The target was a head-tail adaptor protein from an unclassified Leifsonia, possibly just one domain of it: MDATWLRSPEEPTWDRGGQTVYRVRLWARPPEPYTGWNLDDWEVTATAVTEVIAWAEQEAARLRGGRCEVFVQATDHGTLRDGTLAEQVHHIRVYGEPADTAATETVLTFRTE

The starting binder was an antibody Fv, numbered here sequentially along each chain: VH: EVQLVESGGGLVQPGGSLRLSCAASGLTFDLYNMRWVRQAPGKGLEWVSLINYEGDTYYADSVKGRFIISRHNSKNILYLQMNSLRAEDTAVYFCARVGNYFTFNVWGQGTAVTVSA VL: DIQLTQSPSFLSASVGDRVTITCRASQGIDDDLAWYQQKPGRAPKLLIYAADNLESGVPSRFSGSGSGTVFTLTISSLQPEDFATYYCQQDYKGPVTFGQGTKLEIK

The two are predicted to dock like this:
């Protein structure tokens, strides 16, 4: 982590205490003999990302092999090449990783197919 | 709002075939694990088959080798191809979405299949 | 396969009564037990997941309890709209299985 103190910061547009929309992904392991992951998506509106992360971790802890990811939803407006106005929705990961990219564990896996 | 609508049920003779469809709306279909559950007249619920979002399929022993579950993600349709039908396959067939607690949290209203001579 | 046995199979009660339905599993299933309500001609509706968690939109008079092999569904003050068949369901280990059902009739 690197941090830089801003002696003369530029004046951006500040968000003054509004609600922010987050996307939360919750992952769970299926029961045996099934494999893979189950994914549930949530849209969460809150004033602070730390609230969303705490909720996501609490929900994941209740799930079999549970994992979570948190994204901030950001909206951008632009003009397409044909001159039409467009709204673009971005999901910026701010917490967690996809379950299917998790580090490999050395664990005996039993298949019942 | 998520909705599941089954279709394709009907009357069929033993040994015949039938394809059930389950149309989904209000969700991004390819992210969810889906299941078929059936209920014979006056009987309880019986799981039939599941397909996960990765495309892996699983079947109850009573239908293995005769039924094929599949999905068409761009059309938001789940299918159940039923071959070599038997009288004991007579039931209302429901499609359902599975959540992270592996419960059936969204159900269709069902489509009736009757197998008789 | 894990077998679920519900008791009673049939129950008759009056509006306002406290009703309890029991589900017994043939082996331990931790808290991986759900309860469903099904009215005639309709699909089942999820009431309780993970033994004791109330599904969103389900009235608070419904509650679940238990772990391991014995589970209960309780309706604290029975209402006329609670006339239905109730099923328990496990997904602790495949294949998914359901209890045989409990038909609740309102006097």
């Amino acid at each position: 982590m690197d941090a830089t103190w801003l002696r003369s910061p530029e004046e951006p547009t500040w968000d003054r205490g509004g609600q922010t929309v987050y996307r939360v992904r919750l992952w769970a392991r299926p029961p045996e003999p099934y494999t893979g992951w189950n994914l549930d998506d949530w849209e969460v509106t809150a004033t602070a990302v730390t609230e969303v992360i705490a909720w996501a971790e609490q929900e994941a802890a209740r799930l079999r092999g549970g994992r979570c990811e948190v994204f901030v939803q950001a909206t951008d407006h632009g003009t397409l090449r044909d001159g039409t106005l467009a709204e673009q929705v971005h999901h910026i990961r701010v917490y967690g990783e996809p379950a299917d990219t998790a580090a490999t564990e050395t664990v005996l896996t039993f298949r019942t197919e | 709002e998520v909705q599941l609508v089954e279709s394709g049920g009907g009357l069929v003779q033993p040994g015949g075939s039938l394809r059930l469809s389950c149309a989904a709306s209000g969700l991004t279909f390819d992210l969810y694990n889906m299941r078929w559950v059936r209920q014979a007249p006056g009987k309880g619920l019986e799981w039939v088959s599941l397909i996960n979002y990765e495309g892996d399929t699983y079947y109850a022993d009573s239908v293995k080798g005769r039924f094929i579950i599949s999905r068409h993600n761009s059309k938001n349709i789940l299918y159940l191809q039923m071959n070599s039908l038997r009288a004991e396959d007579t039931a209302v067939y429901f499609c359902a979405r599975v959540g992270n607690y592996f419960t059936f949290n969204v159900w269709g209203q069902g489509t009736a299949v009757t197998v008789s001579a | 396969d894990i077998q679920l046995t519900q008791s009673p199979s049939f129950l008759s009660a009056s509006v306002g009564d406290r009703v309890t339905i029991t589900c017994r599993a043939s082996q331990g299933i931790d808290d991986d037990l759900a309860w469903y309500q099904q009215k005639p001609g309709r699909a089942p509706k999820l009431l309780i997941y993970a033994a004791d968690n109330l599904e969103s939109g389900v009235p608070s008079r419904f509650s679940g309890s238990g772990s391991g092999t014995v589970f209960t569904l309780t309706i604290s003050s029975l209402q006329p709209e609670d006339f239905a068949t109730y099923y328990c369901q496990q997904d602790y280990k495949g294949p998914v299985t359901f209890g045989q059902g409990t038909k609740l009739e309102i006097k």

The site centred on a target loop, R29 to W37, and its flanking strands, R25 to A28 and N38 to D40. Target R62 to R64 and the region around D100 lay alongside. The heavy chain made most of the starting contacts, with CDR-H2 along target Y34 to W37 and CDR-H3 against P30, P31, N38 and D40. The light chain reached target P31, E32, R62 and R64. All structures and outcomes below came from computer modelling, so they are plausible forecasts that no experiment has checked.

Step 1 combined heavy-chain N52->F and D56->N, both in CDR-H2, and scored above the starting design. N52 had hydrogen-bonded to the backbone of target T35, whereas F52 lay against P30 and Y34, whose rings suit an aromatic partner. N56 formed a hydrogen bond to T35, which D56 had only grazed. Elsewhere, heavy-chain R97 gained a salt bridge to target D40. Neither edit could be credited alone, and both entered the working design.

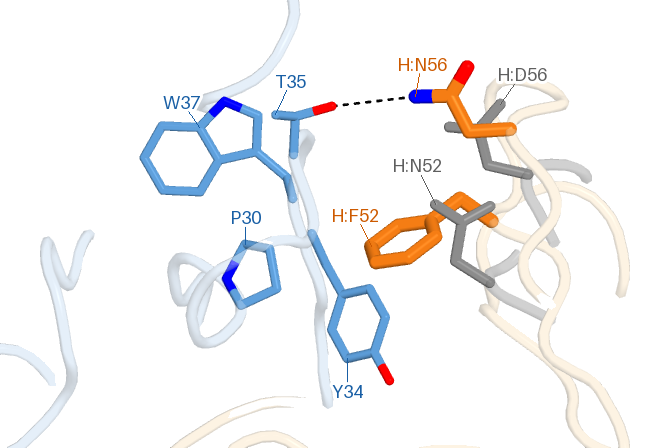
Heavy-chain N52->F and D56->N near target P30, Y34, T35 and W37, with old side chains gray, new ones orange and target residues blue. Each close-up shows one of several predicted models, with close polar atoms joined by dashes; only those that persist from model to model count as bonds in the text.

In step 2, heavy-chain D30->S in CDR-H1 left the score about level. Neither residue had a lasting contact with the target, so the charge there seemed to matter little. D30 stayed.

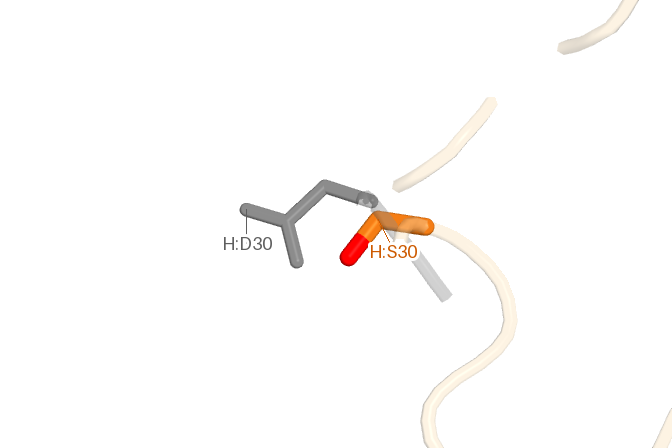
Heavy-chain D30->S, with no target residue close enough to draw.

Heavy-chain F52->D and Y101->F, in step 3, scored far below the working design. D52 gave up the packing against target P30 and Y34 and bonded to the backbone of G36. In CDR-H3, F101 kept the contact with target L63 and added R62. A charge beside a largely nonpolar patch was the likelier problem, although the edits were not separated. Both were discarded.

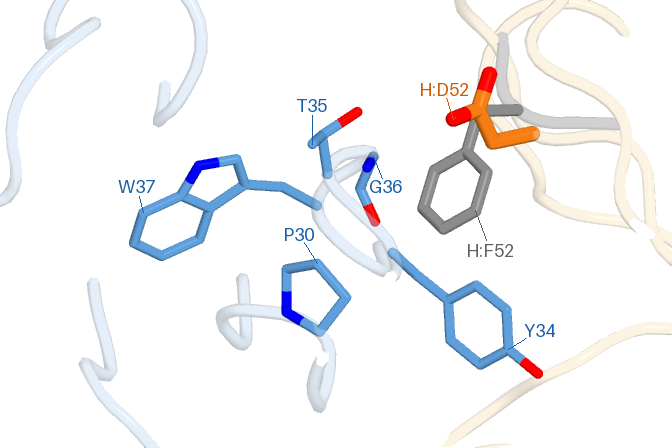
Heavy-chain F52->D near target P30, Y34, T35, G36 and W37.

Step 4, light-chain G94->H in CDR-L3, was expected to hurt. The glycine had shared a backbone-to-backbone hydrogen bond with target E32. Histidine lost it, while resting against P33 and Y34 and bonding to Y34. The close backbone approach that glycine allows was probably worth more than these new contacts, and G94 was retained.

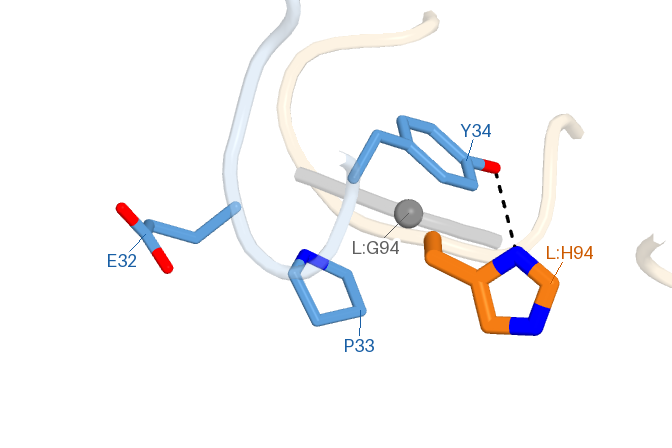
Light-chain G94->H near target E32, P33 and Y34.

Step 5 paired heavy-chain V98->I with light-chain Y49->P and made no real difference to the score. In CDR-H3, V98 had packed against target N38, while I98 only brushed N38 and L39. Light-chain position 49, in the framework, had no stable target contact with either residue. The pair was not kept.

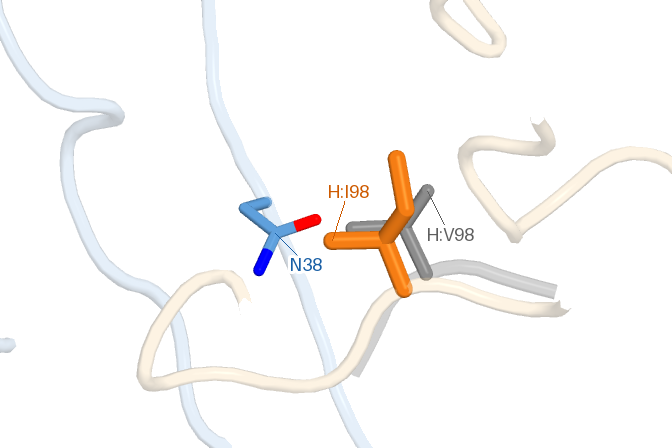
Heavy-chain V98->I near target N38.

Light-chain Y92->H, the CDR-L3 edit of step 6, was superior by the score. Tyrosine had lightly touched target P31 and R64, and histidine touched only P31. Neighbouring light-chain D91 gained a salt bridge to R64, perhaps because the smaller ring left room for it. A few heavy-chain contacts disappeared, so the explanation was tentative. H92 was carried forward.

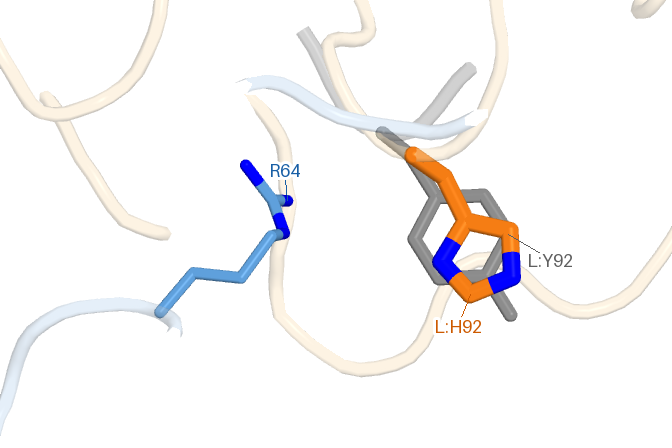
Light-chain Y92->H near target R64.

In step 7, light-chain Y49->D scored below the working design. Neither residue held on to the target, but heavy-chain V98 and N100 lost hydrogen bonds to target N38, even as N100 found a new one to its backbone. Since the edit containing proline here had been tolerated, the added charge may have disturbed CDR-H3 indirectly. Y49 remained.

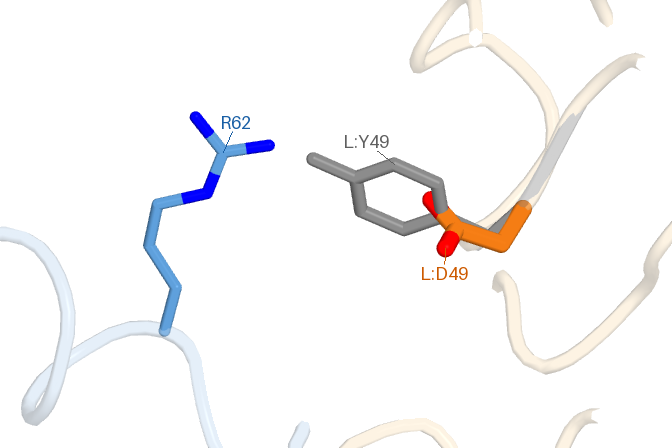
Light-chain Y49->D near target R62.

With heavy-chain F52->Q in step 8, the score hardly moved. Glutamine exchanged the packing against target P30 and Y34 for a hydrogen bond to the T35 backbone, as the original asparagine had made. An aromatic ring was therefore not essential, and the loss in step 3 may have owed more to charge than to the missing ring. F52 was kept.

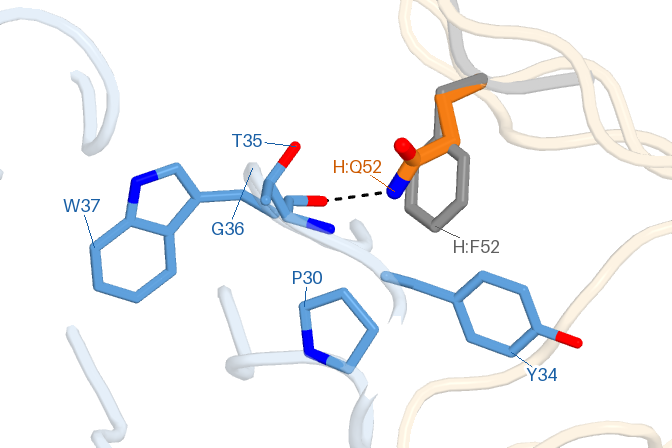
Heavy-chain F52->Q near target P30, Y34, T35, G36 and W37.

Step 9, heavy-chain Y32->S in CDR-H1, was expected to help. Tyrosine had hydrogen-bonded to target D41, and serine made no persistent contact. Three CDR-H2 residues gained packing, however: F52 against target W37, Y53 against L39 and E54 against G36. Removing bulk may have let that loop settle closer. S32 joined the working design, even though the salt bridge from light-chain D91 to target R64 was lost.

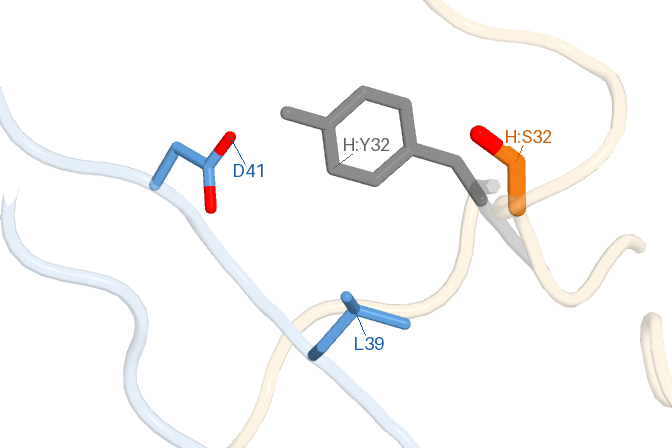
Heavy-chain Y32->S near target L39 and D41.

Heavy-chain Y53->F in step 10 scored about the same as the working design. Tyrosine had lain against target L39 and D100, with a hydrogen bond to D100. Lacking the hydroxyl, phenylalanine shifted to target W27 and T101. One set of contacts apparently made up for the other, and Y53 stayed.

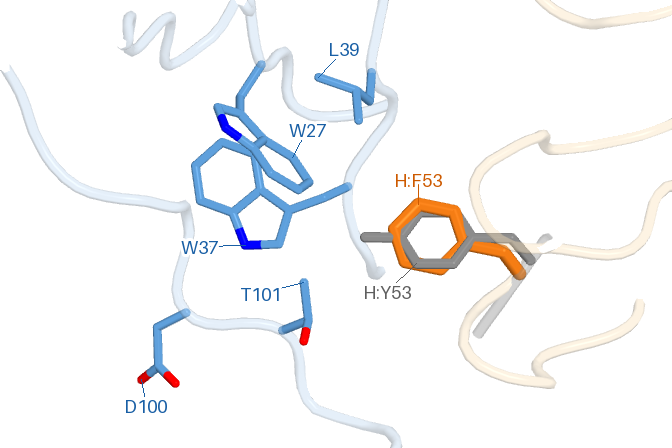
Heavy-chain Y53->F near target W27, W37, L39, D100 and T101.

Step 11 brought heavy-chain L31->M and Y101->K, and the result was inferior by the score. M31 in CDR-H1 kept target L39 and also reached W27, while K101 still met L63. Heavy-chain V98 lost its backbone hydrogen bond to target N38. A lysine near target R62 and R64 could have been repelled, but the blame could not be assigned to one edit. Neither was adopted.

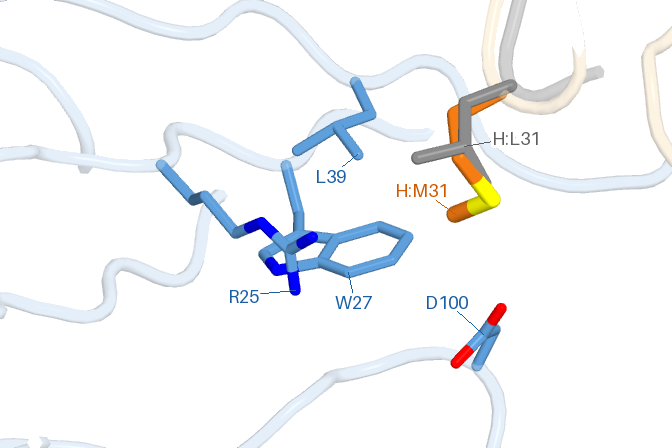
Heavy-chain L31->M near target R25, W27, L39 and D100.

In step 12, heavy-chain E54->G with F102->Y was expected neither to help nor to hurt. G54 lost the glutamate's contact with target G36 and its hydrogen bond to the W37 backbone. In CDR-H3, Y102 kept target P30, P31 and N38, extended to A28 and R29, and bonded to the A28 backbone. A gain may have offset a loss, or both may have been minor. The working design was unchanged.

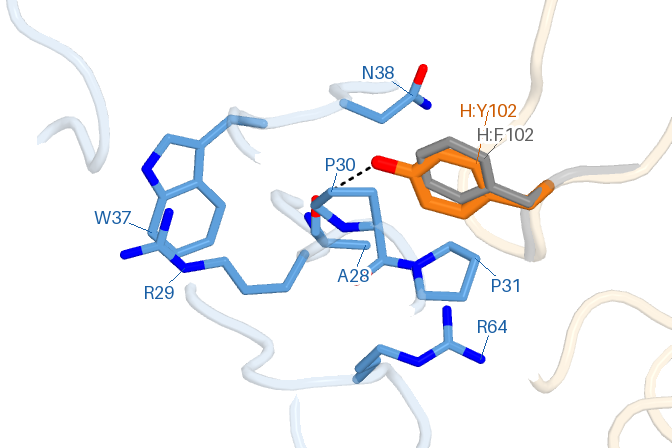
Heavy-chain F102->Y near target A28, R29, P30, P31, W37, N38 and R64.

Step 13, heavy-chain L50->G in CDR-H2, gave a similar score to the working design. The leucine's packing against target Y34 vanished, which suggested that this contact was dispensable. L50 was left in place.

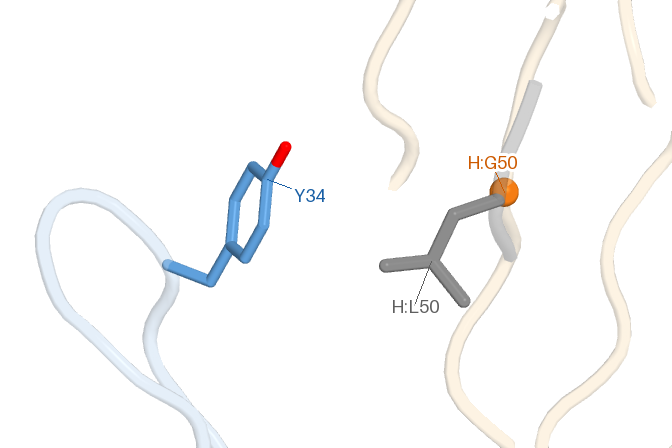
Heavy-chain L50->G near target Y34.

Heavy-chain F102->A and light-chain D91->Y, in step 14, scored below the working design. Phenylalanine had spanned target P30, P31 and N38, whereas alanine reached only P31. Y91 preserved the backbone hydrogen bond that D91 made to target R64. Losing the ring at 102 was a plausible cause, though removing a negative charge near R64 may also have counted. Both edits were dropped.

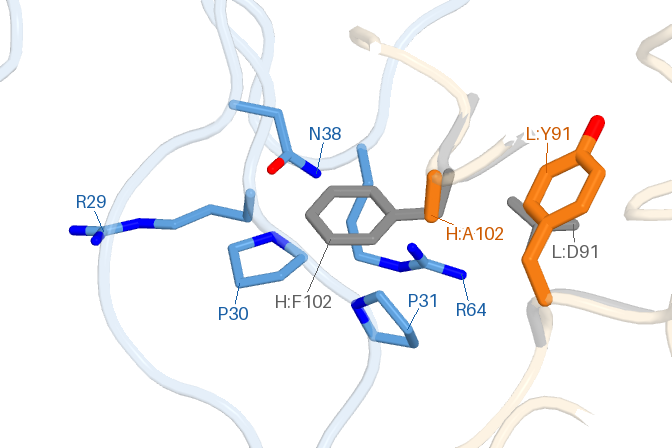
Heavy-chain F102->A and light-chain D91->Y near target R29, P30, P31, N38 and R64.

Step 15 made heavy-chain Y53->R and V98->L, a pair expected to hurt. R53 kept target L39 and replaced the hydrogen bond to D100 with a salt bridge. L98 lost the backbone hydrogen bond to target N38 and scarcely reached that residue. The new charge pair did not rescue the design, perhaps because the hold on N38 mattered more. The pair was set aside.

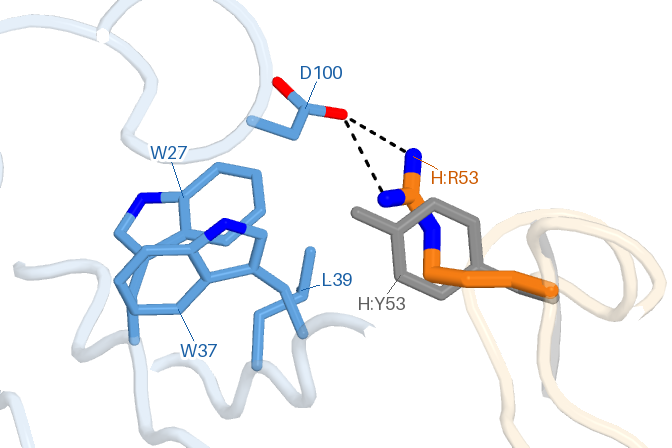
Heavy-chain Y53->R near target W27, W37, L39 and D100.

In step 16, heavy-chain F102->Y with light-chain G94->R was inferior by the score. Y102 again broadened its packing and bonded to the backbone of target A28 and N38. R94, like the earlier histidine, met target P33 and Y34 but lost the backbone bond to E32. Steps 4 and 12 made arginine the likelier cause. Neither edit was kept.

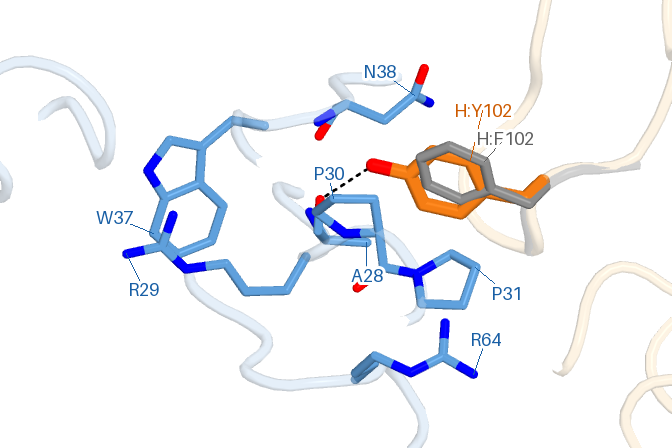
Heavy-chain F102->Y near target A28, R29, P30, P31, W37, N38 and R64.

The best design was thus the one from step 9, carrying heavy-chain Y32->S, N52->F and D56->N and light-chain Y92->H. It scored far above the start, with a confidently predicted interface: VH: EVQLVESGGGLVQPGGSLRLSCAASGLTFDLSNMRWVRQAPGKGLEWVSLIFYEGNTYYADSVKGRFIISRHNSKNILYLQMNSLRAEDTAVYFCARVGNYFTFNVWGQGTAVTVSA VL: DIQLTQSPSFLSASVGDRVTITCRASQGIDDDLAWYQQKPGRAPKLLIYAADNLESGVPSRFSGSGSGTVFTLTISSLQPEDFATYYCQQDHKGPVTFGQGTKLEIK

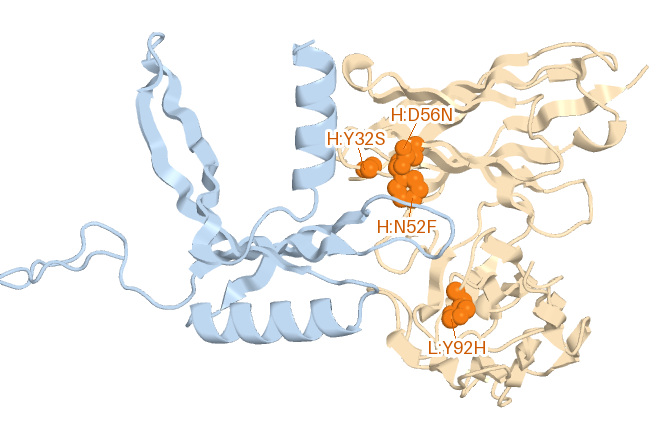
The whole final complex, with the target pale blue, the binder pale orange and side chains that differ from the start as orange spheres.

Overall, the predictions favored a binder that followed the target's backbone closely from E32 to D40. Target N38 was the hub, hydrogen-bonded by heavy-chain N33 and N100 and the backbone of V98 and G99. Heavy-chain R97 paired with target D40 and light-chain D32 with R64, although those two positions, like N33, G99 and N100, were never edited. Around this core, the favored side chains were aromatics at heavy-chain 53 and 102, uncharged F or Q at 52, N at 56 alongside F52, and a small serine at 32. The light chain did best with H92 and G94, while heavy-chain 30 and 50 were tolerant.

The predictions argued against bulky residues at light-chain 94 and aspartate at light-chain 49. Less certainly, because they came in pairs, they disfavored heavy-chain D52, R53, L98, K101 and A102 and their partner edits. Extra side-chain contacts were generally a poor trade for the backbone hydrogen bonds to target E32 and N38.